# A minibinder against Hexamita inflata caltractin

An isoleucine on a loop of Hexamita inflata caltractin offered a nonpolar foothold in a site edged with charged side chains. A helical, 94-residue minibinder lay across this site. All structures and binding effects described here were predicted by computation, and none was measured.

Target sequence: MPKYSQEEIEDIFFAKNIRRDGKLFYSELRLALLSVGLDVHNKEIDQYMKQFNKTNDGHLTVEEFTELMNSLFP

Starting binder: MKPETPKEKEAFKQFAGMIDFLNKFLKIGIKYGLLTDEQVEQIKSYYSDYSYNLDQLLFGDEDAPEEIYDYYYKKTKEARKKLVEYVKKLEKEM

A model of the two together, with the target as the first chain:
């Protein structure tokens, strides 16, 4: 069973998406991952953004964050 | 690999506290009609300035001169102060 349901992933995302625009900044992403116990270096956050942000605009969508979470917690 | 400085750690810790506060403040303020649409958008505008400068500070070019780091640190602190002052003003009006 995957560790996180889609509803849990969305709850984590929107708890940090203060603007409610469906996009997470770098610092919001780092905090979202920290909230589930993953305390990673800023370079790792940068690498996740580059790997999963398909539009390369410096923000993750909820769909991109879902892919990241399922990759990290299969 | 360059270790995170004490200033960067404190700035991120302050951001974490602000996110936790704003998540609750906006949820309650909107649900109970305590914030107007204009007030919500103004909070988001101050928050955007704060989060933008913090991202430049923490995720900017590692090789940037110290002057660039000092600039974004100052801008982050100023933006946080403006956001805090605005929220305090709104709390007095509630």
């Amino acid at each position: 069973m995957p560790k996180y349901s889609q509803e849990e992933i969305e709850d984590i995302f929107f708890a940090k998406n203060i603007r409610r625009d469906g996009k997470l900044f770098y610092s919001e992403l780092r905090l979202a991952l920290l909230s589930v116990g993953l305390d990673v270096h800023n370079k790792e956050i940068d690498q996740y953004m580059k790997q999963f942000n398909k539009t390369n605009d410096g923000h993750l969508t909820v769909e991109e964050f879902t892919e990241l979470m399922n990759s990290l917690f299969p | 690999m360059k270790p995170e400085t004490p200033k960067e750690k404190e700035a991120f810790k302050q951001f974490a506290g602000m996110i936790d506060f704003l998540n609750k403040f906006l949820k309650i303020g909107i649900k109970y009609g305590l914030l107007t649409d204009e007030q919500v958008e103004q909070i988001k505008s101050y928050y955007s300035d704060y989060s933008y400068n913090l991202d430049q500070l923490l995720f900017g070019d590692e090789d940037a001169p110290e002057e660039i780091y000092d600039y974004y640190y100052k801008k982050t602190k100023e933006a946080r102060k403006k956001l805090v002052e605005y929220v305090k003003k709104l709390e007095k009006e509630m």

Every swap was in the binder, and each mutant was built on and compared with the best design so far.

## The first helix and the target's I18 and L31

L22I+L26R changed two leucines, the first resting on target I18 and the second grazing it. Predicted binding was essentially unchanged, and the starting design stayed. Both new residues touched I18, and binder R26 hydrogen-bonded to its backbone, a benefit perhaps cancelled by repulsion from target R20.

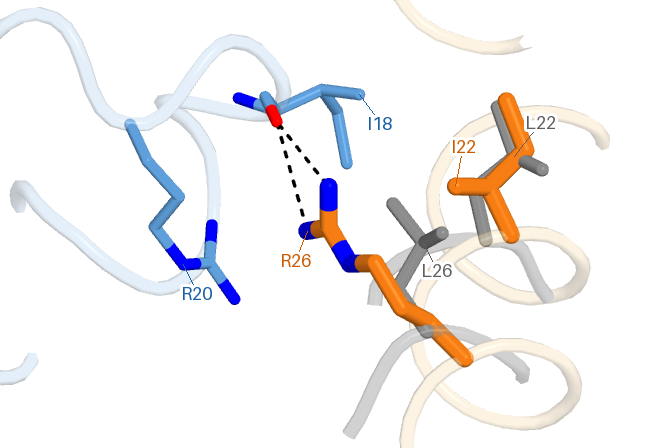
L22I+L26R near target I18 and R20, with old side chains gray, new ones orange and target residues blue. The close-ups each come from a single predicted structure, whose polar contacts are dashed; some don't hold up in repeat predictions, and the text doesn't count them.

In A16V+L54A, the alanine had touched target L31 and the leucine had brushed target S27. The pair was predicted to impair binding severely. Those contacts persisted, but others, including binder E62's salt bridge to target K43, disappeared. A bulkier valine or lost leucine support may have shifted the helices.

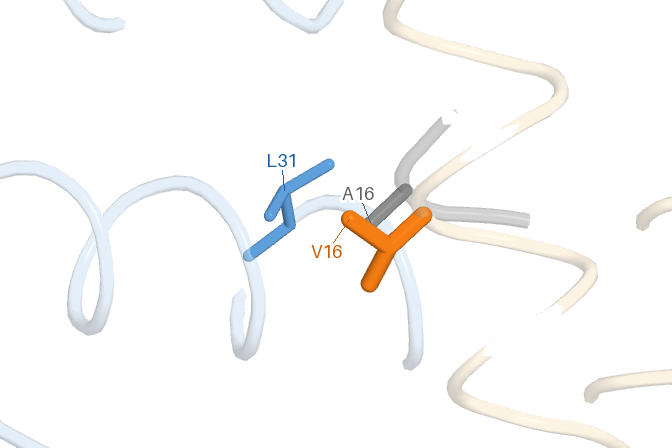
A16V beside target L31.

I19Q+N23V replaced an isoleucine nestled among target K16, I18 and L31, and an asparagine against target A15. It was a poorer predicted binder. Binder Q19 added a hydrogen bond to K16's backbone, while V23 moved onto I18. Partly burying a polar amide may have cost more than that bond returned.

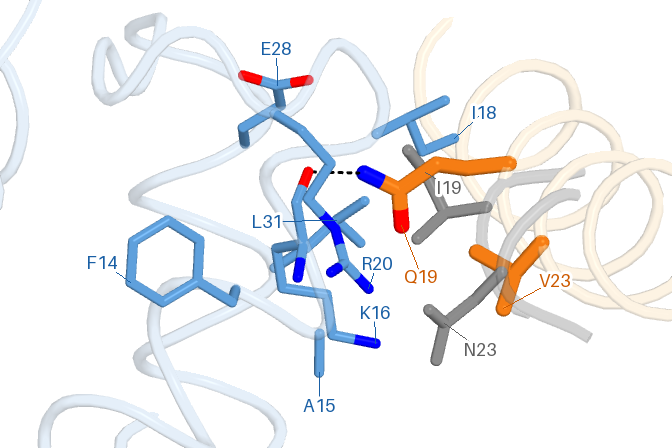
I19Q+N23V among target A15, K16, I18 and L31.

## Polar contacts around the nonpolar patch

F15D+K44W altered a phenylalanine lying on target S27 and E28, and a lysine hydrogen-bonded to the backbone of target R19. A large predicted loss followed, with no reliable binding arrangement. Aspartate may have repelled E28, although the tryptophan could also have been responsible.

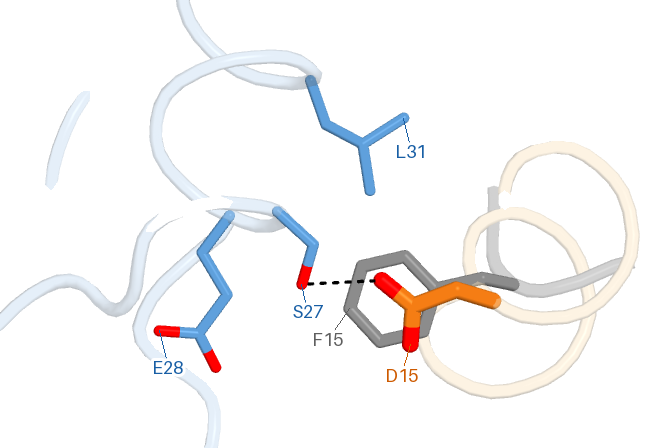
F15D with target S27, E28 and L31.

E4L+D55S changed two acids. Binder E4 had made a salt bridge with target R30 and a hydrogen bond with N42, while binder D55 had hydrogen-bonded to target Y26 and S27. The swaps were predicted to diminish binding sharply. The binder could not be placed confidently, plausibly because two polar anchors were disrupted together.

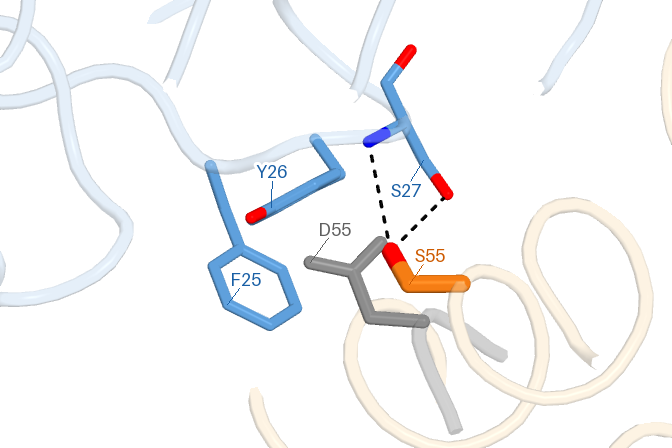
D55S with target F25, Y26 and S27.

I19Y+S48Y put tyrosines at the position facing target K16, I18 and L31 and at a serine that scarcely reached target R19. This was a far poorer predicted binder. Both rings made new contacts, but binder F15 lost target E28 and binder A16 lost target L31, suggesting that added bulk disturbed neighboring packing.

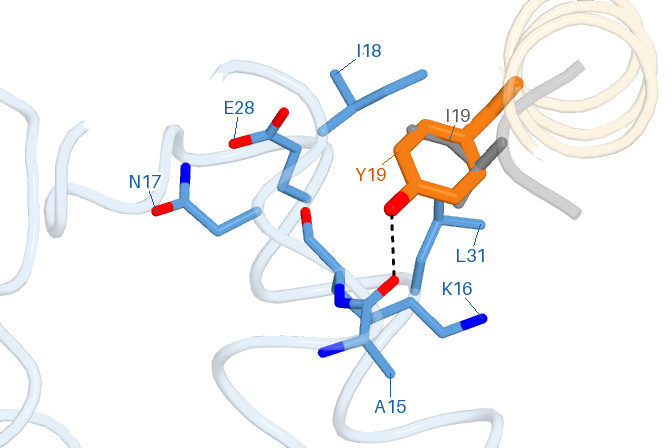
I19Y among target A15, K16, I18 and L31.

F59H+D70E replaced a ring contacting target Y26, S27, N42 and I45, and an aspartate with no lasting target contact. It was predicted to improve binding and became the best design so far. Binder H59 retained most of the packing and hydrogen-bonded to target D46, while E70 stayed out of contact. The new bond was a plausible cause, though neither swap was tried alone.

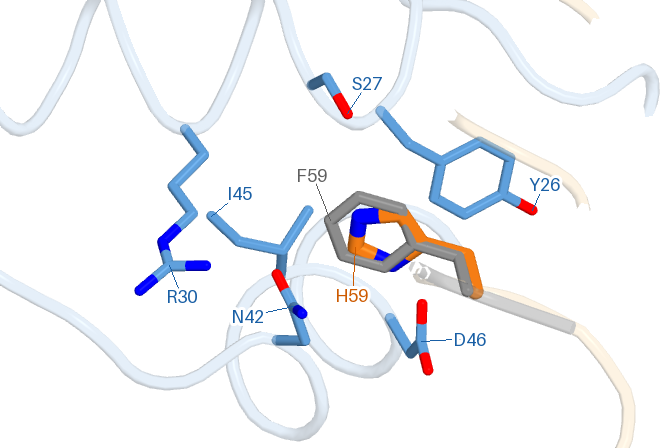
F59H among target Y26, N42, I45 and D46.

## The aromatic side chains and the N-terminal loop

In F15L+Y47E, the phenylalanine had covered target S27, E28 and L31, and the tyrosine had leaned on target I18 and R19 while hydrogen-bonding to E28. The predicted loss was large. No dependable complex emerged, so repulsion between the new glutamate and E28 was only a possible explanation.

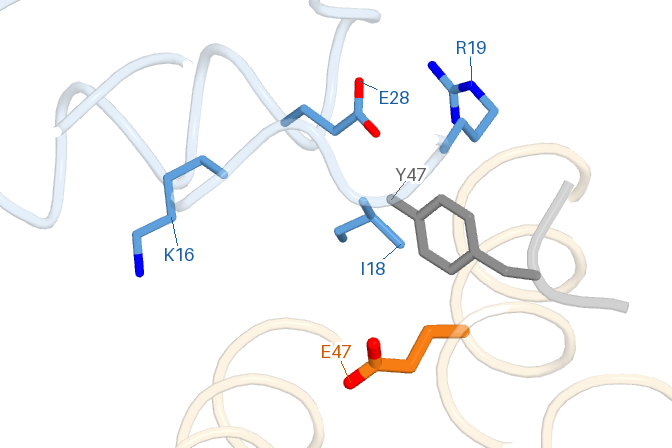
Y47E with target I18, R19 and E28.

F12W+A16R enlarged two residues touching target L31, the first of which also touched target R30. Binding was predicted to diminish greatly. Binder W12 kept its partners, but R16 made only glancing contact and D55 lost its hydrogen bonds to the target backbone. The larger residues may have levered the binder out of position.

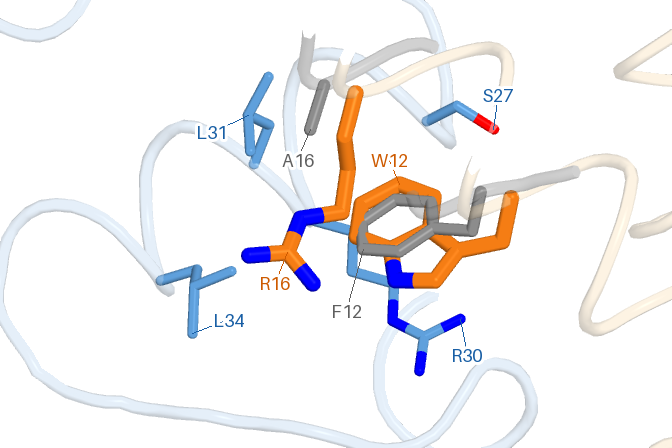
F12W+A16R beside target S27, R30, L31 and L34.

F15L+I19V trimmed the residues on target S27 and E28 and on target K16 and I18, respectively, both of which also met L31. Predicted binding held about level, and the swaps were not kept. Most packing survived, suggesting that smaller nonpolar side chains could serve here. This pointed to Y47E as the likelier problem in F15L+Y47E.

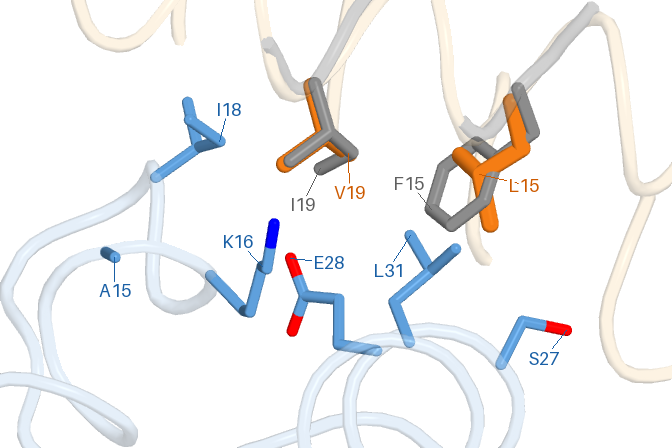
F15L+I19V against target K16, I18, S27 and L31.

E4Q+Y47K changed the glutamate bonded to target R30 and N42, and the tyrosine contacting target I18, R19 and E28. It was predicted to impair binding heavily, leaving the binder's placement uncertain. Glutamine could not form a salt bridge, and lysine may have repelled R19.

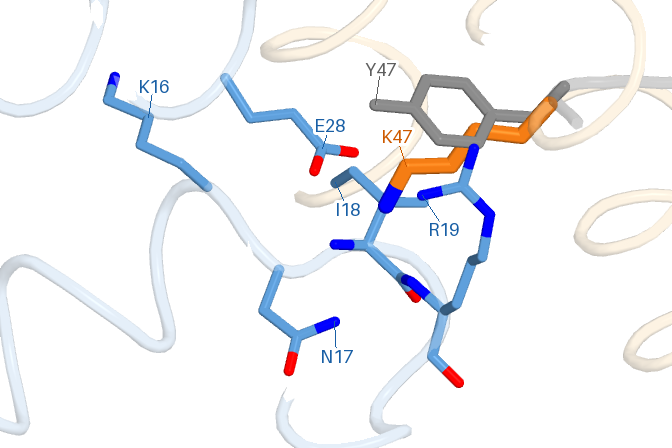
Y47K laid onto the earlier design's pose, near target I18, R19 and E28.

E4D+L22A shortened that same partner of target R30 and N42, along with the leucine on target I18. The result was a large predicted loss. Binder D4 preserved the salt bridge, but A22 lost I18 and binder D55 lost its bond to target S27's backbone. Shorter reach at either swapped position may have mattered.

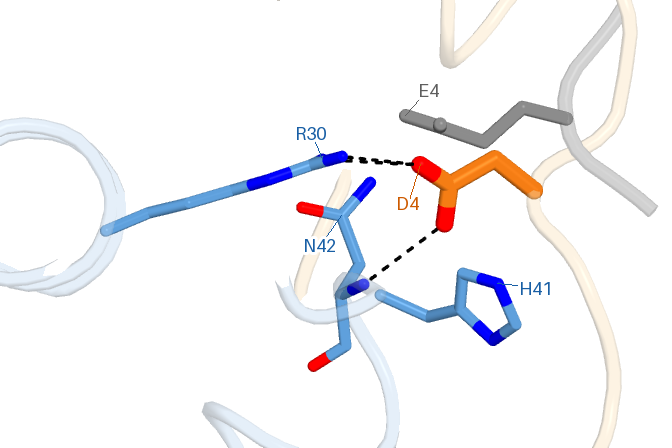
E4D near target R30, H41 and N42.

E4L+F15Y removed the charge paired with target R30 and added a hydroxyl to the ring over target S27, E28 and L31. The mutant was a much poorer predicted binder. Binder Y15 kept the ring's contacts, whereas L4 merely rested against R30. Losing the glutamate's polar bonds was a likely cause, though a cost from the hydroxyl could not be excluded.

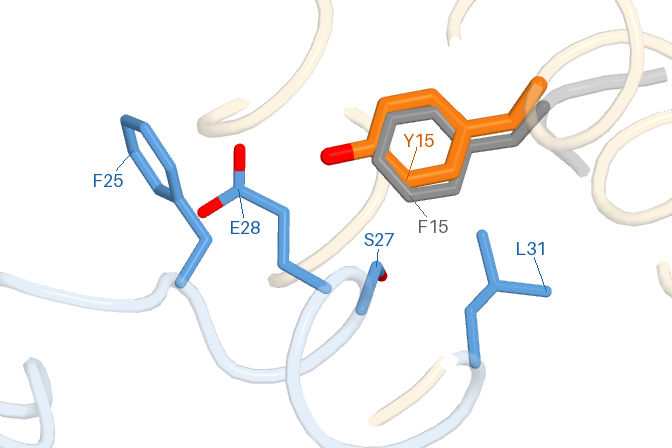
F15Y among target F25, S27, E28 and L31.

## The positions facing target A15 and Y26

N23S+H59F replaced an asparagine touching target A15 and hydrogen-bonded to R20, and the histidine bonded to target D46. It was predicted to diminish binding. Both hydrogen bonds went, and binder S23 only skimmed the target, probably offering too little in return.

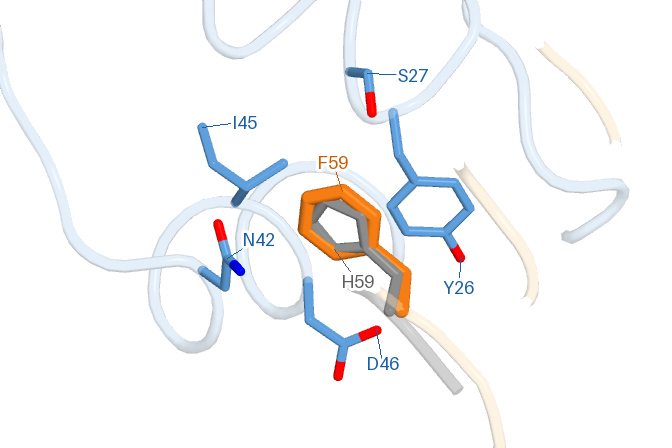
H59F among target Y26, S27, N42, I45 and D46.

N23H+H59F changed the same partners of target A15, R20 and D46. This pair brought a predicted gain and was carried forward. Binder H23 lay against A15, and F59 regained its original contacts. Only position 23 differed from the preceding mutant, so histidine was favored over serine, perhaps for fuller packing. The contacts did not explain its advantage over the best design so far.

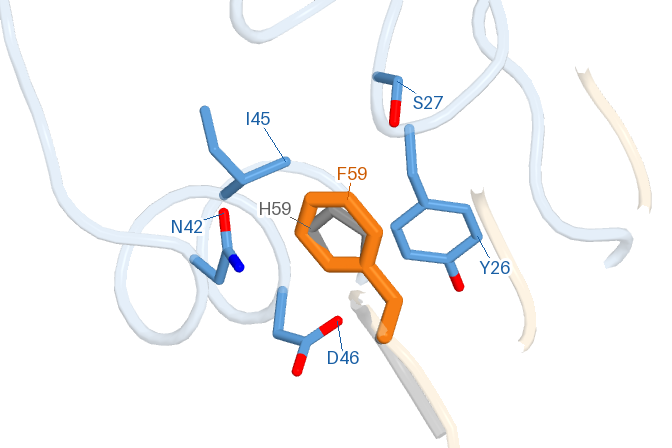
H59F beside target Y26, S27, N42, I45 and D46.

## The second helix and the target's R19 and E28

K44A+Y47D exchanged the lysine bonded to target R19's backbone and the tyrosine contacting target I18, R19 and E28. It was predicted to boost binding and became the best design so far. Binder A44 still touched R19, D47 formed a salt bridge with it, and binder S51 switched its hydrogen bond from R19 to E28. The bridge may have outweighed D47's closeness to the like-charged E28. Since glutamate at 47 had accompanied a large loss, side-chain length or the removal of binder K44 probably mattered too.

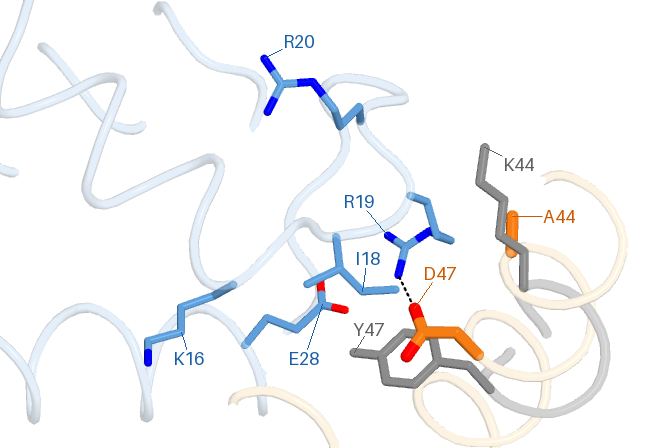
K44A+Y47D near target I18, R19, R20 and E28.

L22K+S51A altered the leucine on target I18 and the serine that touched target F25 and hydrogen-bonded to E28. A steep predicted loss resulted, without a trustworthy complex to inspect. Charge beside the nonpolar I18, the missing hydroxyl, or both could have been responsible.

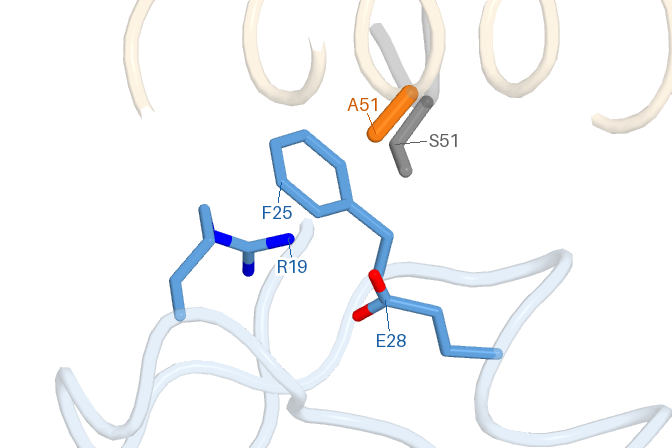
S51A laid onto the earlier design's pose, with target R19, F25 and E28.

## The whole interface

The overall best design carried N23H+K44A+Y47D+D70E, with position 59 back at phenylalanine. It was a far better predicted binder than the start, and its interface was modelled with confidence.

Final binder: MKPETPKEKEAFKQFAGMIDFLHKFLKIGIKYGLLTDEQVEQIASYDSDYSYNLDQLLFGDEDAPEEIYEYYYKKTKEARKKLVEYVKKLEKEM

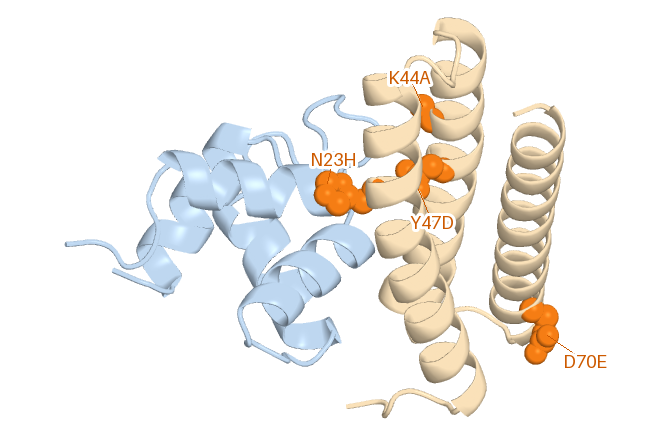
The final complex, with the target pale blue, the binder pale orange and side chains that differ from the start as orange spheres.

The predictions favored a nonpolar stripe of binder F12, F15, A16, I19 and L22 across target I18 and L31. Leucine at 15 with valine at 19 was tolerated. Histidine suited position 23, and either phenylalanine or histidine served at 59 against target Y26 and I45.

Around that stripe, they favored well-placed polar partners: binder E4 for target R30 and N42, binder D55 for the backbone of target Y26 and S27, binder S51 for target E28, and binder D47, alongside A44, for target R19.

Mutants fared worse when they replaced binder E4 or D55, enlarged A16, put glutamine or tyrosine at 19, alanine or lysine at 22, or a long charged side chain at 47. Because the swaps came in pairs, these cautions applied most firmly to the combinations tried.